The target is a DUF7513 domain-containing protein from Pseudomonadota, or possibly one domain of it, with the sequence: MIRHLFGNWRFRSTQPAFAPGEELRVYLTGFDAATGTGVARVGDTVLTVTGASAAQLDQLVNLRVTAFDTDRAAGTAELRDSRDPPGQG

The starting design is a helical minibinder of 92 residues: GEEEVREGEEYLKSLFGEAFERLFVLLKNKFYGEYDILYKILRIFIVLLEKIGEEKFSKFLKKLFKRIFKNYAEKSKEEVVEIIKEVVDEFQ

Predicted structure:
Amino acid sequence: MIRHLFGNWRFRSTQPAFAPGEELRVYLTGFDAATGTGVARVGDTVLTVTGASAAQLDQLVNLRVTAFDTDRAAGTAELRDSRDPPGQG
Amino acid sequence: GEEEVREGEEYLKSLFGEAFERLFVLLKNKFYGEYDILYKILRIFIVLLEKIGEEKFSKFLKKLFKRIFKNYAEKSKEEVVEIIKEVVDEFQ
């Protein structure tokens, strides 16, 4: 019955662009111990995450974009600690 | 459209909390900007929820998350949809 809802889907390639300072909730799907950097993907866009650790691999993290190259669909980001109470400076 | 996706997301998040949110973040990131696809996925989820009830749907969310998350970065959009089909079939 529900299987009828799966018919004729069309997928697109998307390369979202992000501005410096923009915050995202994503999974850290790669990690390079030699550089201490992680990888997150949104559509075909790749974010290199600074300040990551092995413990954050395969975890849901909050990122803040620090730089972005629209032509390459790639950027850099840093981890945000989302456990801080609202309203803390 | 985007509004229907937001409404469906809020509905399921209100019922299932983090169990839904952690899964839907994967889907929103894989299908970023593809609101027609995200809406179809949400419709499938809501229809399944109505058929099997909240307790079984919570188990569905947990199993689907595990199946999609394994090697998530390498999975194509087509592979993700195929996994959704398979897990839906297991719960019907």
């Amino acid at each position: 019955m529900i299987r009828h809802l799966f018919g004729n889907w069309r997928f697109r390639s998307t390369q979202p662009a992000f501005a410096p300072g923009e915050e995202l909730r994503v999974y850290l799907t790669g990690f390079d111990a030699a550089t201490g950097t992680g990888v997150a993907r949104v559509g075909d866009t790749v974010l290199t995450v600074t300040g990551a650790s092995a413990a954050q691999l395969d975890q849901l993290v909050n990122l803040r974009v620090t730089a972005f190259d629209t032509d390459r669909a790639a950027g850099t980001a840093e981890l945000r600690d989302s456990r801080d109470p609202p309203g803390q400076g | 459209g985007e509004e229907e996706v937001r409404e469906g997301e809020e509905y399921l998040k209100s019922l299932f909390g983090e169990a839904f949110e952690r899964l839907f973040v994967l889907l929103k990131n894989k299908f970023y900007g593809e609101y027609d696809i995200l809406y179809k996925i949400l419709r499938i989820f809501i229809v399944l929820l109505e058929k099997i009830g909240e307790e079984k749907f919570s188990k569905f969310l947990k199993k689907l998350f595990k199946r999609i998350f394994k090697n998530y970065a390498e999975k194509s959009k087509e592979e993700v949809v195929e996994i959704i089909k398979e897990v839906v079939d297991e719960f019907q």

All structures and binding outcomes here are computed predictions, not laboratory measurements.

The site combines a helix (target I2, L5 and F6), a loop (target W9, F11, R12 and T14) and a surface of strands (target V26, Y27, R41, V42, D58 and L60). Binder helices 3 and 5 meet the helix and loop, while binder helices 2 and 4 face the strands. Residues below belong to the binder unless marked as the target's. Each design is made from, and compared with, the baseline, which is the best design so far.

## Design 1: Y32L and D36W

The mutations Y32L and D36W are predicted to be severely damaging. In the baseline, Y32 rests against target P16 and V42, and D36 forms a salt bridge with target R12. Leucine gives up the aromatic ring and tryptophan gives up the charge. Either loss could matter, but the variant cannot be reliably placed on the target, so its contacts are unknown.

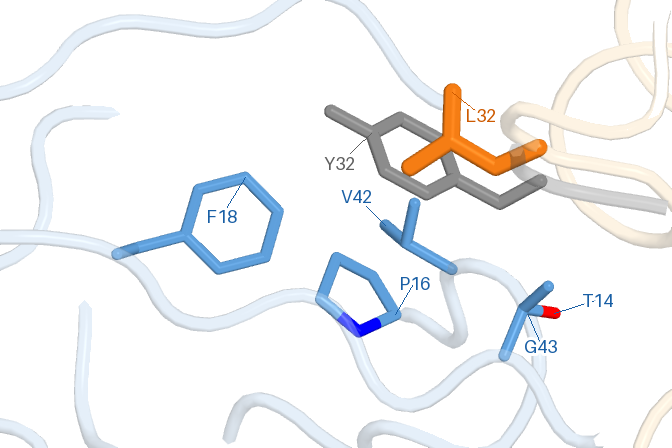
Y32L, with the old side chain in gray, the new one in orange, and target T14, P16, F18 and V42 in blue. Throughout, dashed lines are the polar contacts of just the one model drawn; the description keeps to bonds found in a majority of the models.

## Design 2: I44L and V47N

With I44L and V47N, the binder underperforms in silico. I44 originally sits among target I2, L5, F6 and W9, and V47 touches target I2. No dependable bound structure emerges for the variant. Plausibly, leucine's different branching fits this hydrophobic patch less well, or polar asparagine is costly to bury there.

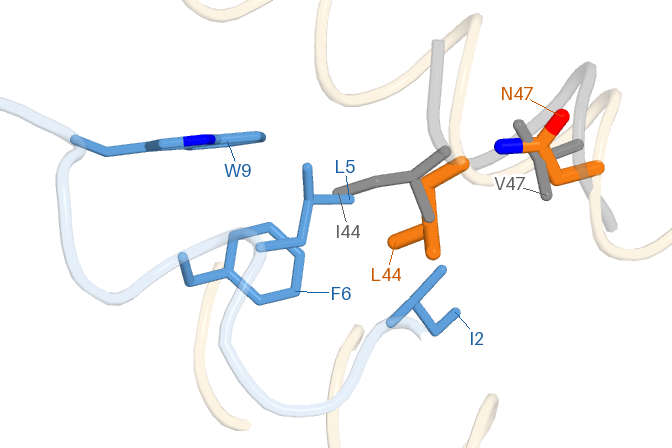
I44L and V47N beside target I2, L5, F6 and W9.

## Design 3: I44Y and K77L

Combining I44Y with K77L is inferior by the score. Tyrosine may crowd the patch that I44 occupies. K77 lies along target F11 and donates a hydrogen bond to the backbone of target R12, which a leucine side chain cannot do. Both explanations are tentative, because the new binding geometry is uncertain.

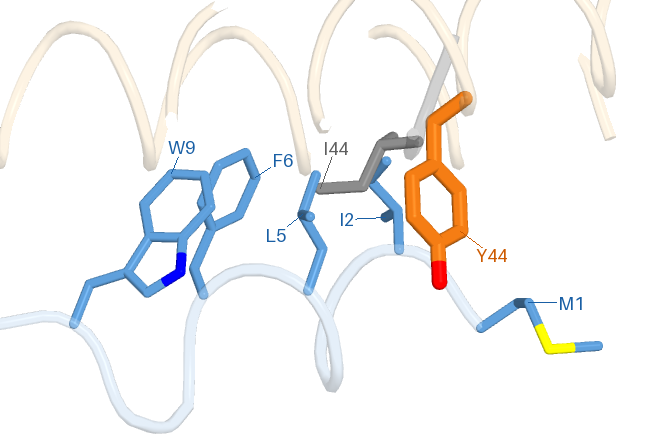
I44Y among target M1, I2, L5, F6 and W9.

## Design 4: R22V and K77F

A binder carrying R22V and K77F is predicted to bind more weakly. R22 bonds to target Y27 through its own backbone, which valine retains, although valine is less suited to a helix. Phenylalanine removes the amine with which K77 reaches the backbone of target R12. The modelled complex is too uncertain to show what either mutation does.

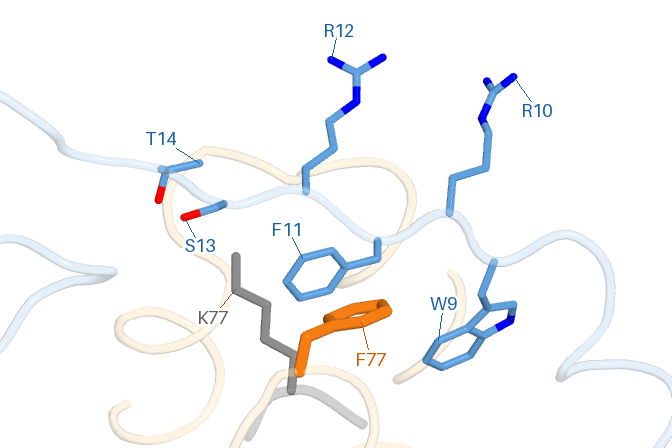
K77F beside the target loop from W9 to T14.

## Design 5: E34W and K77D

The pair E34W and K77D is predicted to be tolerated, without a clear gain. Both positions lose their hydrogen bonds to the backbone of target R12, and Q92 leaves target I2. However, W34 adds contact with target F11 while staying against target R12 and T14, and D77 still touches target F11. Extra packing may offset the lost bonds. The starting design remains the baseline.

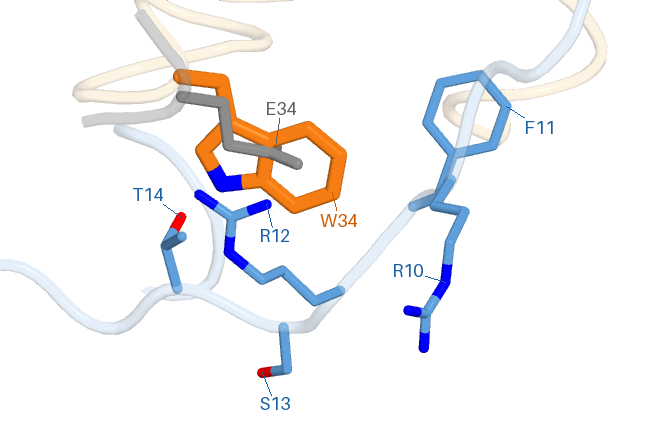
E34W with target F11, R12 and T14.

## Design 6: V25I and L69F

Together, V25I and L69F's counterpart substitution F69L outperform the baseline in silico; the mutations made here are V25I and F69L. Isoleucine keeps valine's contacts with target Y27 and L60 and, being one carbon larger, also reaches target R25. L69 only grazes target Y27 and D58, where phenylalanine made firmer contact. Elsewhere, K40 gains a hydrogen bond to the backbone of target G7, and K51 leaves target I2. Fuller packing at position 25 may help, though neither mutation is tested alone. Both enter the baseline.

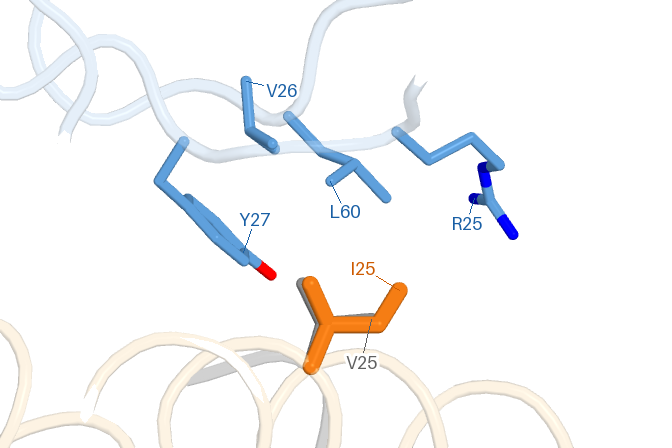
V25I against target R25, V26, Y27 and L60.

## Design 7: L26K and L69F

Introducing L26K with the reversion L69F is far inferior by the score, and yields no trustworthy bound arrangement. In the baseline, L26 lies against target Y27, so lysine may put a charge where the ring prefers a nonpolar neighbor. Restoring phenylalanine near target Y27 and D58 could also undo some of the previous gain.

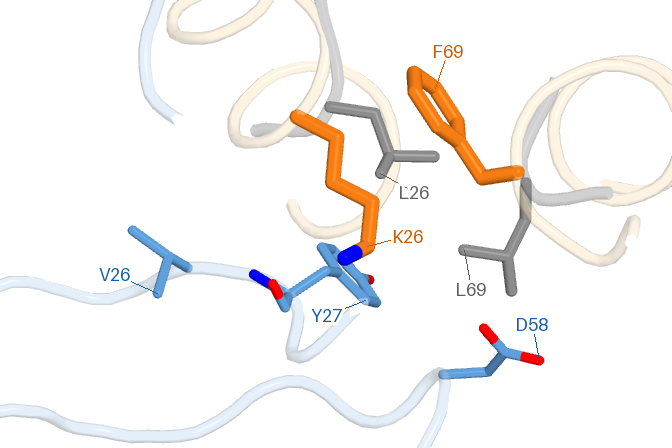
L26K and L69F, superimposed on the baseline's pose, with target V26, Y27 and D58.

## Design 8: F31Y and D36E

The conservative mutations F31Y and D36E are predicted to be damaging. Position 31 still contacts target F11, position 36 keeps its salt bridge with target R12, and the backbone of G33 gains a hydrogen bond to that arginine. These contacts do not explain the decline.

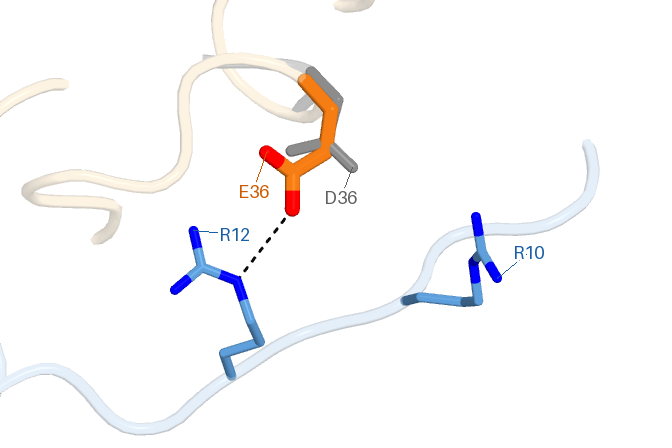
D36E near target R10 and R12.

## Design 9: N29Q and S58K

With N29Q and S58K, the binder is predicted to bind much more tightly. N29 offers only a main-chain hydrogen bond with target G43. Glutamine, longer by a methylene group, keeps that bond, nestles against target V26, Y27 and V42, and hydrogen-bonds to the backbones of target Y27 and R41. An amide suits exposed backbone because it can both donate and accept hydrogen bonds. Position 58 has no persistent target contact before or after, so Q29 is the likelier contributor, although this design does not separate them. Both mutations are carried forward.

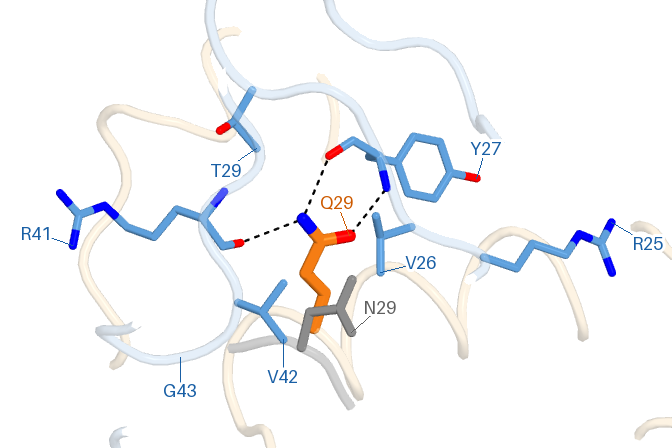
N29Q with target V26, Y27, R41, V42 and G43.

## Design 10: R43K

R43K leaves the score essentially unchanged. Arginine and lysine each merely brush target L5, so exchanging these positive residues at the rim probably matters little. I25 loses contact with target R25 at no evident cost. The mutation is not kept.

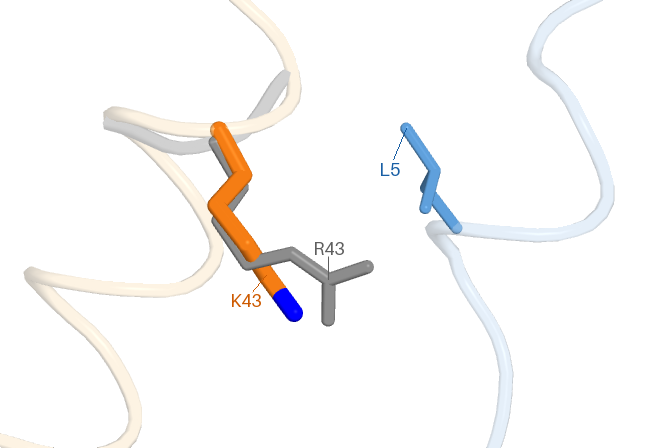
R43K next to target L5.

## Design 11: I44A and Q92F

The combination of I44A and Q92F underperforms heavily in silico. Alanine still touches target L5 and F6 but no longer reaches target W9, while F92 contacts target I2 as glutamine did. K40 also loses hydrogen bonds to the backbones of target G7 and N8, and I25 leaves target R25. An underfilled hydrophobic patch may loosen the adjoining target loop, though Q92F could share the blame.

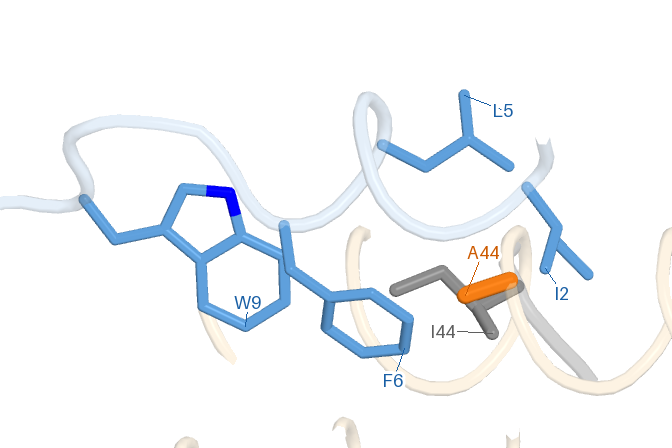
I44A with target I2, L5, F6 and W9.

## Design 12: E34Q

E34Q alone is predicted to weaken binding. Glutamine preserves the contacts with target R12 and T14, including the hydrogen bond to the arginine's backbone. K77, however, trades its own bond to that backbone for a salt bridge with target D44, and I25 leaves target R25. Negative charge near target R12 may be useful. Design 5 removes E34 without penalty, but it also adds a large ring and an aspartate at position 77, either of which might compensate.

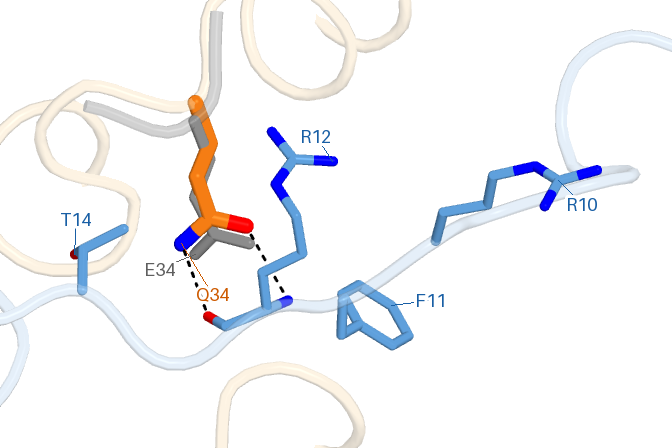
E34Q alongside target R10, F11, R12 and T14.

## Design 13: E7K and R22K

A design with E7K and R22K performs on a par with the baseline in silico. Position 7 makes no lasting target contact in either form. Position 22 keeps its hydrogen bond to target Y27, as expected for a bond made by the binder's main chain. Neither mutation is retained.

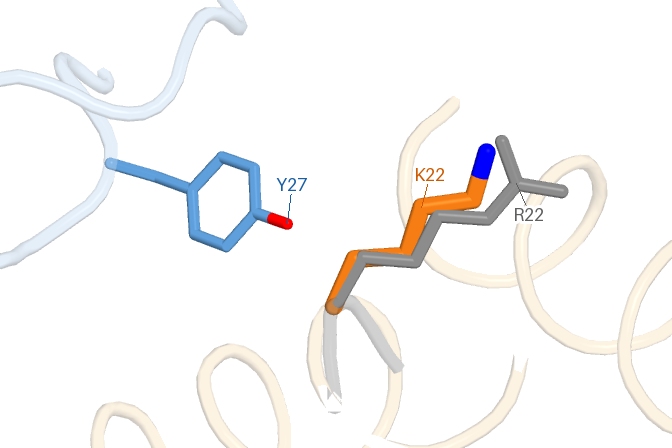
R22K beside target Y27.

## Design 14: L64A

L64A is predicted to be advantageous. Neither leucine nor alanine steadily touches the target, so the effect is probably indirect, perhaps a resettling of the helices around a smaller side chain. Y72 gains a hydrogen bond to the backbone of target R41, K77 gains one to target T14, and V81 meets target F6. In exchange, I25, K40 and A73 lose their links to target R25, G7 and T29, respectively. L64A joins the baseline.

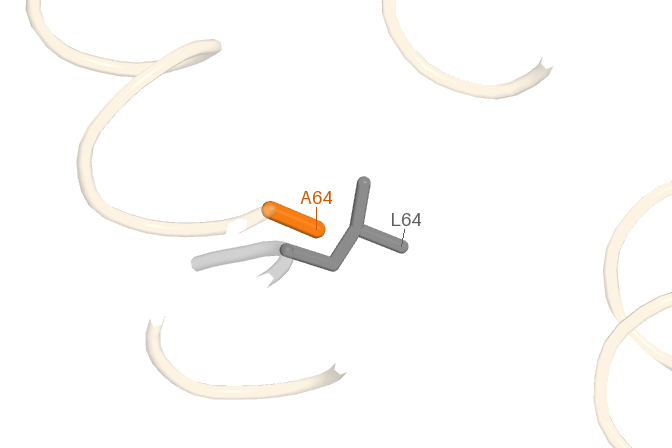
L64A, with no target residue near enough to be drawn.

## Design 15: L69H

L69H is predicted to be tolerated but brings no clear benefit. Leucine leans on target D58, whereas histidine hydrogen-bonds to that residue's backbone and contacts target Y27. A73 and V88 pick up contacts with target T29 and F6, respectively, but F65 leaves target Y27, and the hydrogen bonds just gained by Y72 and K77 disappear. Gains and losses appear to cancel, and L69 stays.

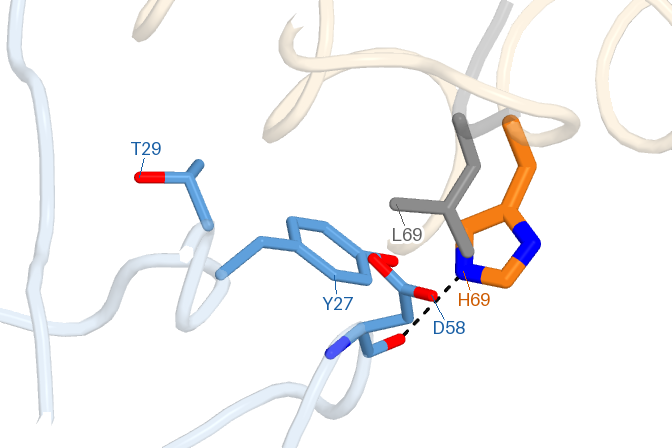
L69H with target Y27, T29 and D58.

## Design 16: E78K

The charge reversal E78K is inferior by the score. Both side chains lie against target F11, but Y72 loses its bond to the backbone of target R41. Since target R10 and R12 flank that phenylalanine, added positive charge may be unfavorable here, although the contacts do not establish this.

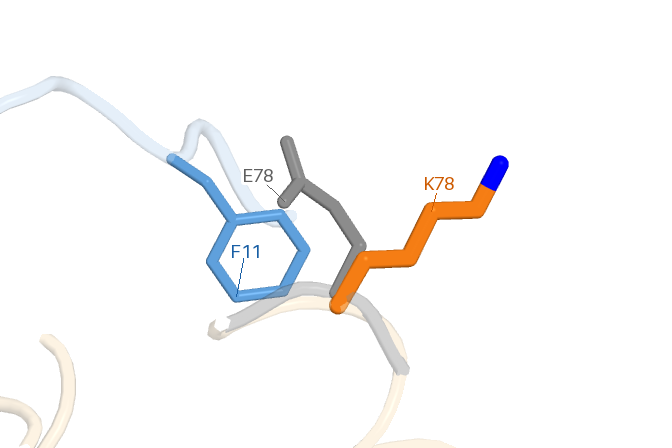
E78K against target F11.

## Design 17: Q29L

Q29L underperforms in silico. Leucine retains contact with target V26 and V42 and the main-chain bond with target G43. It loses the packing against target Y27 and the hydrogen bonds to the backbones of target Y27 and R41. Farther away, A73 gains contact with target T29, while E34 and K77 lose interactions with target T14. This single mutation suggests that nonpolar bulk cannot replace glutamine's amide.

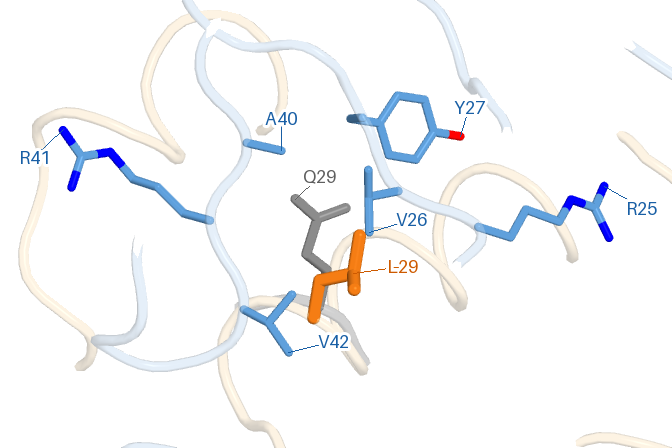
Q29L among target V26, Y27, R41 and V42.

## Design 18: Q29A and L69Y

With Q29A and L69Y, the binder is predicted to bind far more weakly. Alanine keeps only the main-chain bond with target G43. Y69 contacts target Y27 and D58 and hydrogen-bonds to the latter, yet R22, Y72 and K77 lose bonds to target Y27, R41 and T14, respectively. Losing both the amide and the packing of Q29 would fit a larger penalty than Q29L causes, but the bulky tyrosine may also contribute.

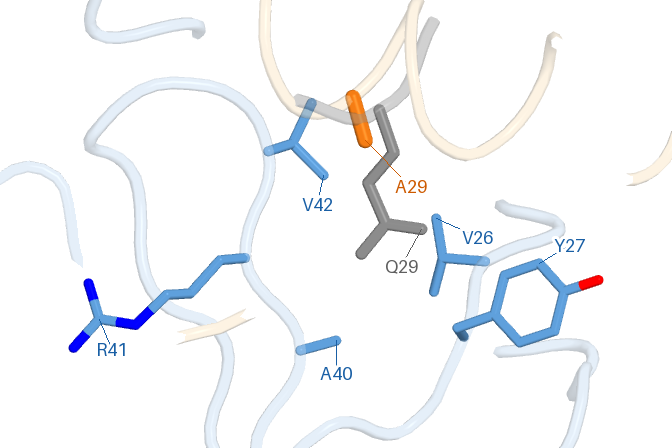
Q29A with target V26, Y27, A40, R41 and V42.

## The final design and what the target favors

The best design is Design 14, which carries V25I, N29Q, S58K, L64A and F69L. It is far superior to the start by the score, and its interface is predicted with confidence.

Its sequence is: GEEEVREGEEYLKSLFGEAFERLFILLKQKFYGEYDILYKILRIFIVLLEKIGEEKFKKFLKKAFKRILKNYAEKSKEEVVEIIKEVVDEFQ

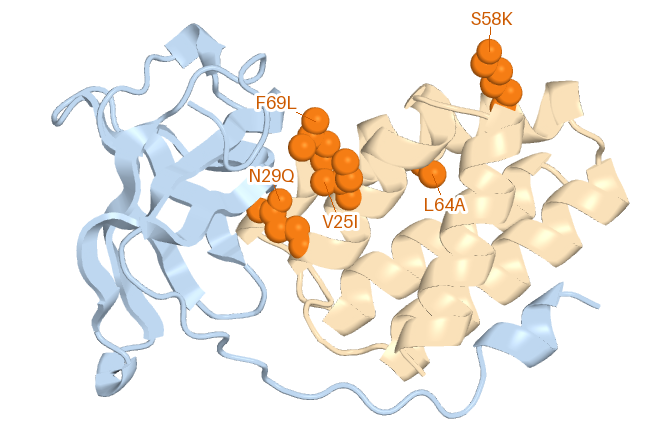
The final complex, with the target in pale blue, the binder in pale orange and the side chains that differ from the start as orange spheres.

On the target's strands, the predictions favor glutamine at binder position 29, where it can reach the backbones of target Y27 and R41. Designs with shorter or purely nonpolar residues there fare worse. Hydrophobic I25, L26 and F65 surround target Y27, and position 69 accepts leucine or histidine. Away from the contact surface, alanine is preferred to leucine at position 64.

On the target's helix and loop, the favored designs present a nonpolar face, including F31, I37, I44, V47 and V81, to target I2, L5, F6, W9 and F11. They keep aromatic Y32 against target P16 and V42, glutamates at positions 34 and 78 beside the arginine-bearing loop, and K77 as a hydrogen-bond donor.

The predictions argue against removing the amide at position 29, neutralizing E34 on its own or making position 78 positive. With less certainty, since the evidence comes from paired mutations, they also discourage reshaping I44, replacing Y32 or D36, making position 77 hydrophobic, and placing polar side chains at positions 26 or 47.